Fitting a nanobody to an acidic patch on a phage protein

How does a binder cover a surface where acidic side chains lie beside a phenylalanine-bearing loop? Burying an aromatic ring is generally favorable, but carboxylates and backbone groups need new partners when they lose their water. The target is a phage protein, and the binder is a nanobody.

Target: MREFNVDIEMFKKKFDEEYDFLYKNRDQVAGFNEAVEAGDKFLNDHGDFVGKFANYRGDFITSDREVAAFMFALDSLTEG

Starting binder: QVQLVESGGRLVQTGGSLRLSCAASGDISSVKSMGWFRQAPGKEREFVAAIRRRSGIAYYADSVAGRFTISRDNAKNTVALQMNSLKPEDTAIYYCAAFRLSRTAGRYSYWGQGTQVTVSS

In silico complex, binder last:
């Protein structure tokens, strides 16, 4: 199941934007906790995309802020 | 400075199991995450597994999910990768990676020397 065929470079840029937004707002945003919960499930369910992103950025997703940024970026770049 | 030393790589038969270990030493109080990448001959390096910092939830590349298990011992500053049901496609040099964050300098990455895993058919 592939519901998120996005350009990985564009995704990385959006991820960084969402991360910075969350950092500046100290994670005090609507939907933060829900995004973290959904994101941990996504990381476990979509190893192909998660791996592609990790390969591109050369890094791991580790903090709640990173998980939320990941999910906000994914939501903004995909259509429901 | 942080030093990472991988161990445990060897030759095993298809279907076999192997446990890799990575020990971190040096200025390890600043290390925020640890995980594994691998690189097969003629291929790009690929993500294998990592552990979420706060939750401790492990996550995996699709190619290894269900077969590999990553674990971390924070008291010993080690991470291990238990590899079961090994396939020839798992043949690669496995690298332990550790990352630290700096408010002003971004991410610093540290990599071990790699340990060779060879899975014979």

Every structure here, like every gain, loss or neutral effect, is a computational estimate rather than a measurement. Numbering is sequential along each chain. Each trial makes replacements in the working design, the best so far, and is compared with it.

Problem 1. Binder Arg52 forms salt bridges with target Asp40 and Asp64, Ser55 grazes target Asp40, and Arg107 pairs with target Asp59 and Glu66. How is predicted binding affected by R52F+S55L+R107H?

Solution. Very negatively. No reliable complex emerges. Lost charge pairing is a plausible cause, but no single replacement can be blamed.

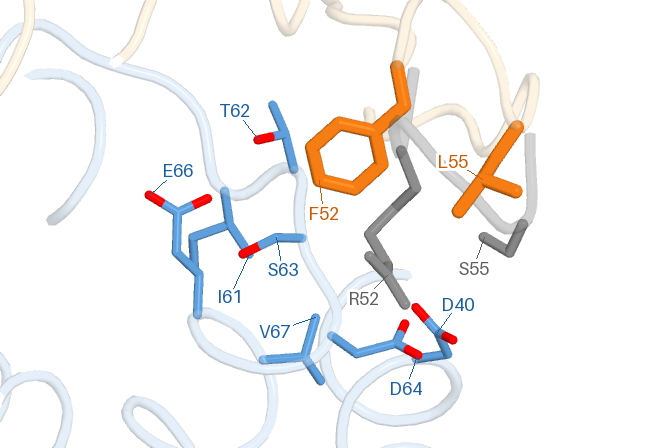
R52F and S55L overlaid on the earlier pose, with old side chains gray, new ones orange, and target residues, including Asp40 and Asp64, blue. Throughout, dashed lines are the polar contacts of just the one model drawn; the discussion ignores those that don't recur across predictions.

Problem 2. Binder Ser55, in CDR2, only brushes target Asp40. How does predicted binding shift, if at all, with S55Y?

Solution. It shifts far downward, and the binder's placement becomes uncertain. There may be too little room for a ring.

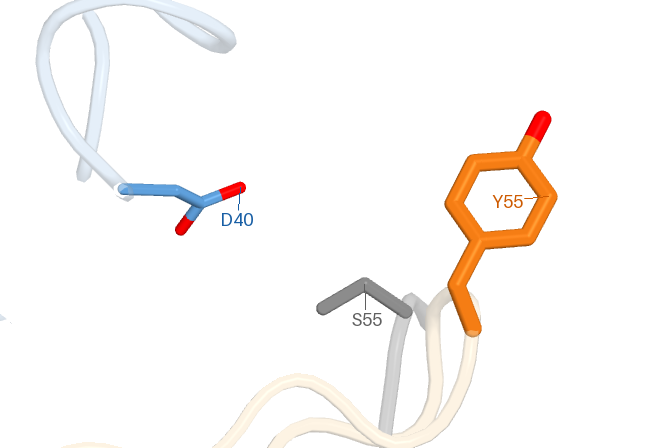
S55Y beside target Asp40.

Problem 3. Binder Arg52 bridges target Asp40 and Asp64, while Ala97 and Phe99 in CDR3 rest against target Phe60. Does R52Q+A97S+F99S make a better predicted binder?

Solution. No, a much worse one, with no dependable pose. Removing both a charge and nonpolar packing probably costs too much.

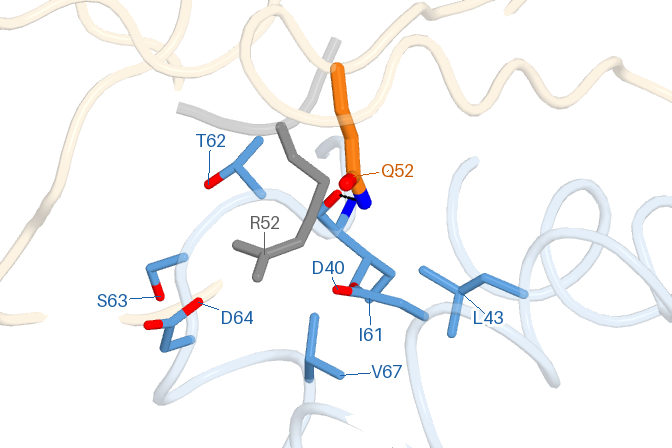
R52Q near target Asp40, Thr62 and Asp64.

Problem 4. Binder Phe99 lies against target Asp59 and Phe60. Judge F99V: does predicted binding drop?

Solution. No, it holds about steady. Valine keeps those neighbors and adds target Thr62, while contacts elsewhere are traded, so the ring seems dispensable. The starting binder remains the working design.

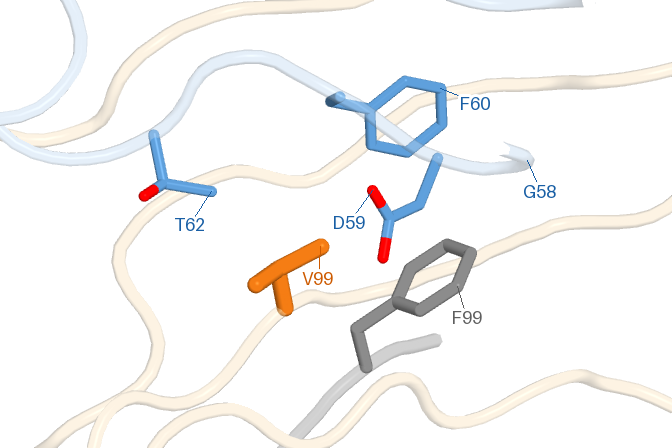
F99V with target Asp59, Phe60 and Thr62.

Problem 5. Binder Ile57, in CDR2, leans on target Asp40, and binder Ala97 and Phe99 meet target Phe60. Is I57G+A97L+F99V predicted to be beneficial, detrimental or neutral?

Solution. Beneficial, and all three replacements are carried forward. Leu97 covers target Asp59 and Phe60, Val99 meets target Thr62, and Gly57 hardly reaches target Asp40. Leucine may fill space the ring vacates, and glycine may spare the acid a greasy neighbor. Since F99V alone is neutral, the others probably contribute, though their shares are unknown.

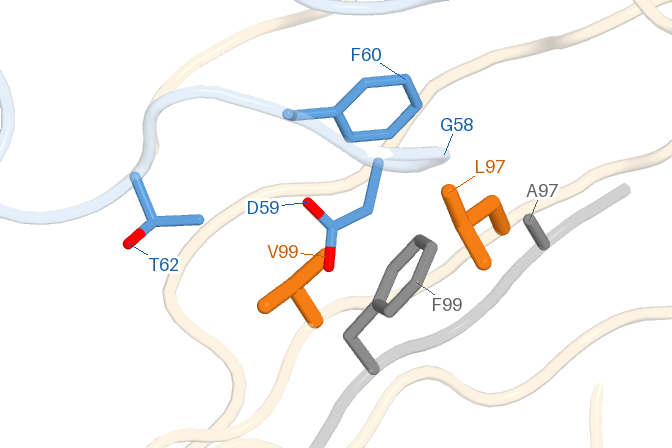
F99V and A97L with target Asp59, Phe60 and Thr62.

Problem 6. In the binder's CDR2, Ala50 touches target Phe60, Ser55 now hydrogen-bonds to target Asp40, and Tyr59 lies on target Leu43 and Val50. Would A50K+S55K+Y59W be worth keeping?

Solution. No, predicted binding declines steeply, leaving no credible pose. A charge beside the target's ring, or added bulk at any of these positions, could be responsible.

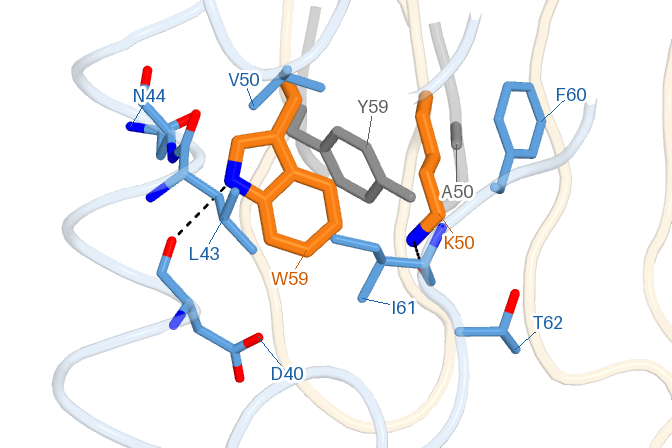
Y59W and A50K near target Leu43, Val50 and Phe60.

Problem 7. Binder Arg52 pairs with target Asp40 and Asp64, Gly57 makes little contact, and Tyr59 hydrogen-bonds to the backbone of target Ile61. How is predicted binding affected by R52F+G57N+Y59M?

Solution. Negatively, by a wide margin. The complex is too uncertain to read, but phenylalanine cannot form salt bridges and methionine lacks tyrosine's hydroxyl, so either may contribute.

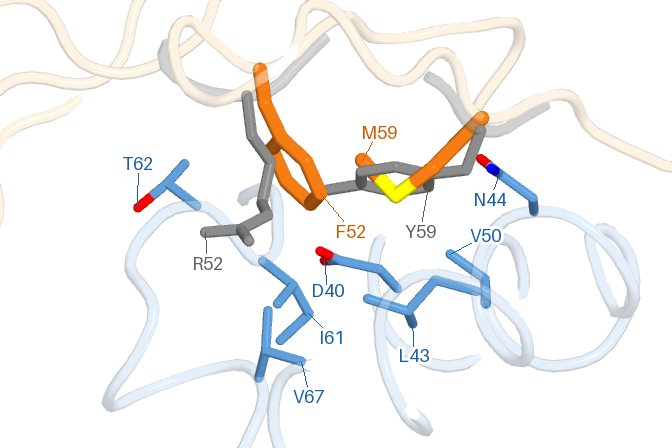
R52F and Y59M near target Asp40, Leu43 and Ile61.

Problem 8. Binder Arg52 and Tyr59 both hydrogen-bond to the target loop's backbone, whereas Ala105 in CDR3 has no lasting contact. Which way, if any, does R52I+Y59W+A105F shift predicted binding?

Solution. Sharply downward, with no trustworthy placement. Extra hydrophobic surface apparently cannot stand in for those polar contacts.

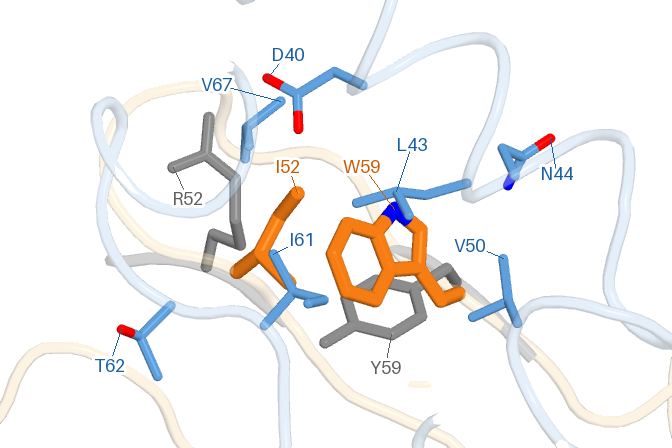
Y59W and R52I overlaid on the earlier pose, near target Asp40, Ile61 and Thr62.

Problem 9. Binder Ser109, in CDR3, hydrogen-bonds to target Asp59. Does S109H make a better predicted binder?

Solution. Yes, it does, and it joins the working design. Histidine keeps the hydrogen bond and also lies against target Asp59, which binder Leu97 releases. Elsewhere, binder Arg107 gains a hydrogen bond to target Thr62, and binder Tyr59 settles against target Ile61. The ring probably helps by adding surface while still satisfying the acid.

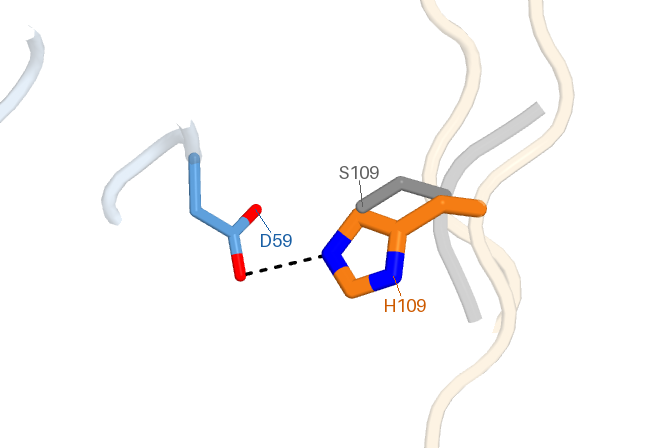
S109H beside target Asp59.

Problem 10. Binder His109 now both touches and hydrogen-bonds to target Asp59. Judge H109K: does predicted binding drop?

Solution. Yes, it drops a long way. Lysine still touches the aspartate but bonds to the backbone of target Gly58 instead, and binder Ser33 and Leu101 lose contacts with target Thr62. Geometry seems to matter more here than positive charge.

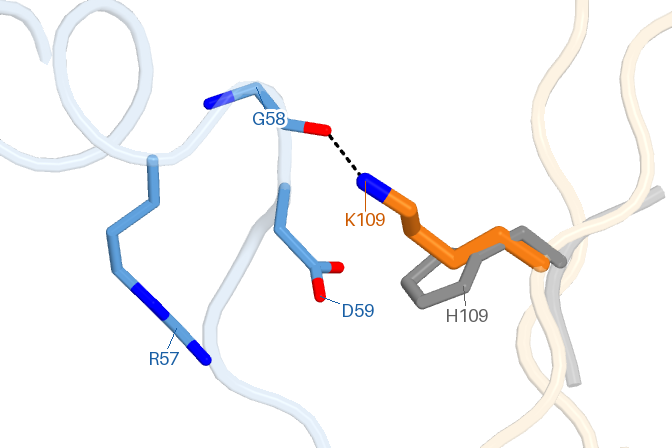
H109K with target Arg57, Gly58 and Asp59.

Problem 11. Binder Ala50 meets target Phe60, Ser55 bonds to target Asp40, and Leu101 in CDR3 covers target Thr62 and Ser63. Choose a label for A50V+S55T+L101V: beneficial, detrimental or neutral?

Solution. Strongly detrimental, by prediction. Val50 and Thr55 preserve the old contacts, while Val101 scarcely reaches target Thr62. Its shorter reach may matter, but the contacts do not fully explain so large a fall.

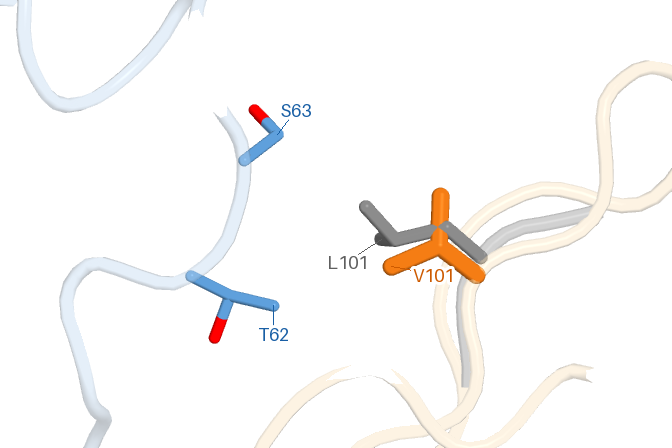
L101V with target Thr62 and Ser63.

Problem 12. Binder Ser33, in CDR1, sits against target Thr62 and hydrogen-bonds to it. If S33R were adopted, would it be worth keeping?

Solution. No, predicted binding declines greatly. Arginine touches the threonine without bonding to it, and hydrogen bonds to target Asp40, Asn44 and Gly47 disappear elsewhere. Its bulk may nudge the binder out of register.

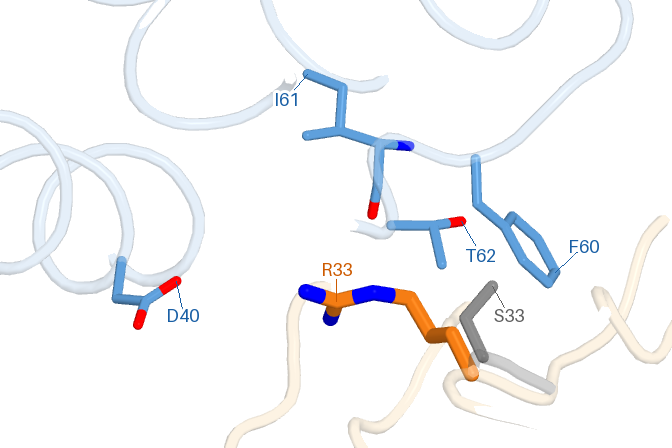
S33R near target Asp40, Phe60 and Thr62.

Problem 13. Binder Arg52 links target Asp40, Asp64 and the Thr62 backbone. How is predicted binding affected by R52K?

Solution. Very negatively. Lysine keeps the salt bridge to target Asp40 and rests on target Ile61, Thr62 and Val67, but loses the Asp64 bridge and the backbone bond. Its amine evidently cannot span the partners that arginine's broad guanidinium group reaches.

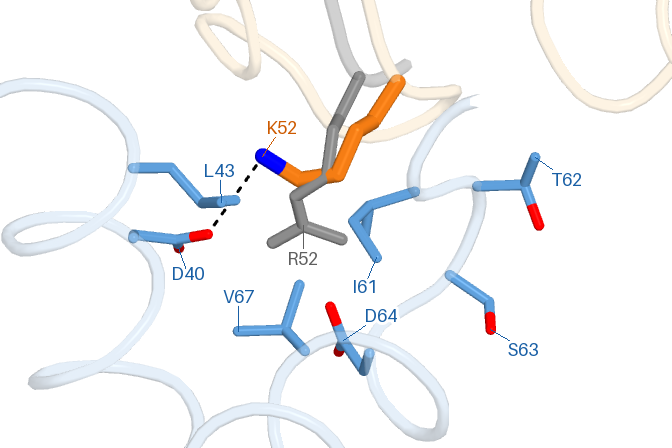
R52K among target Asp40, Thr62 and Asp64.

Problem 14. Binder Ser33 bonds to target Thr62, binder Tyr59 covers target Leu43, Val50 and Ile61, and binder Arg107 pairs with target Asp59 and Glu66, close to the like charge of target Arg57. How does predicted binding shift with S33V+Y59R+R107L?

Solution. It shifts far downward, and no convincing complex forms. Any relief from repulsion is probably outweighed by lost polar partners and a charge placed on a nonpolar patch.

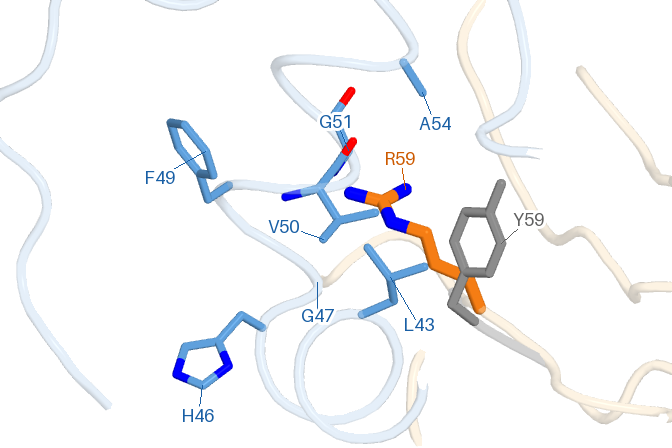
Y59R overlaid on the earlier pose, near target Leu43 and Val50.

Problem 15. Binder Gly35, in CDR1, just skims target Phe60. Does G35Y make a better predicted binder?

Solution. No, a far worse one, whose position is unresolved. Tyrosine may occupy the space the target's ring needs.

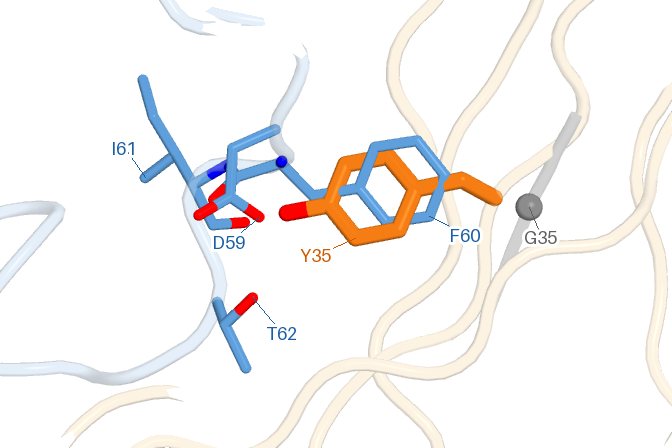
G35Y overlaid on the earlier pose, near target Asp59, Phe60 and Ile61.

Problem 16. Binder Arg52 holds target Asp40 and Asp64 while lying against target Thr62 and Val67. Judge R52V: does predicted binding drop?

Solution. Yes, it drops heavily. Valine offers only packing, against target Ile61 and Thr62. Binder Arg53 takes over from binder Arg54 at target Asp64, which apparently cannot compensate for the missing arginine.

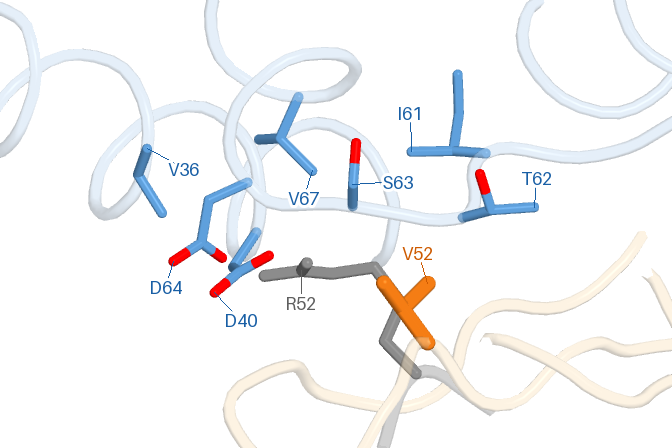
R52V among target Asp40, Ile61, Thr62 and Asp64.

The best design carries I57G+A97L+F99V+S109H. It is predicted to bind far better than the start, through a confidently modelled interface.

Final binder: QVQLVESGGRLVQTGGSLRLSCAASGDISSVKSMGWFRQAPGKEREFVAAIRRRSGGAYYADSVAGRFTISRDNAKNTVALQMNSLKPEDTAIYYCLAVRLSRTAGRYHYWGQGTQVTVSS

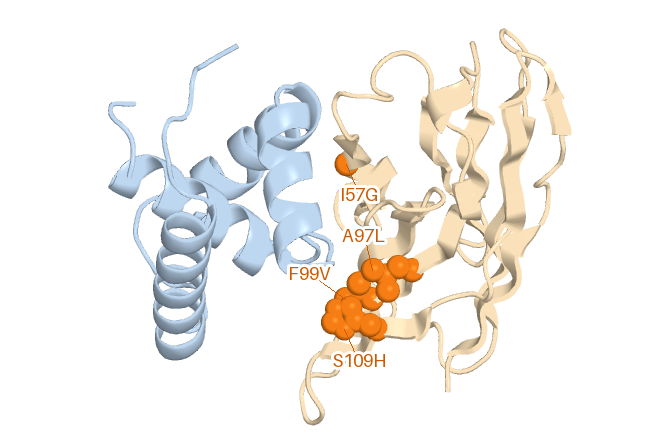
The final complex, with the target pale blue, the binder pale orange, and side chains that differ from the start as orange spheres.

The predictions favor a nonpolar pocket around target Phe60, lined by binder Phe37, Phe47, Ala50 and Leu97, with binder Gly35 leaving room. Valine suffices at binder position 99, and glycine is accepted at 57. Binder Tyr59 covers the target's nonpolar helix patch, binder Leu101 covers target Thr62 and Ser63, and binder Arg107 pairs with target Asp59 and Glu66. These seem worth retaining, though none is tested alone.

For the polar contacts, the predictions favor arginine at binder position 52, small hydrogen-bonding serines at 33 and 55, and histidine at 109. They disfavor bulky side chains at 33, 35 and 55, and lysine at 52 or 109. Acidic as this site is, positive charge appears to help only when its shape fits the surrounding partners.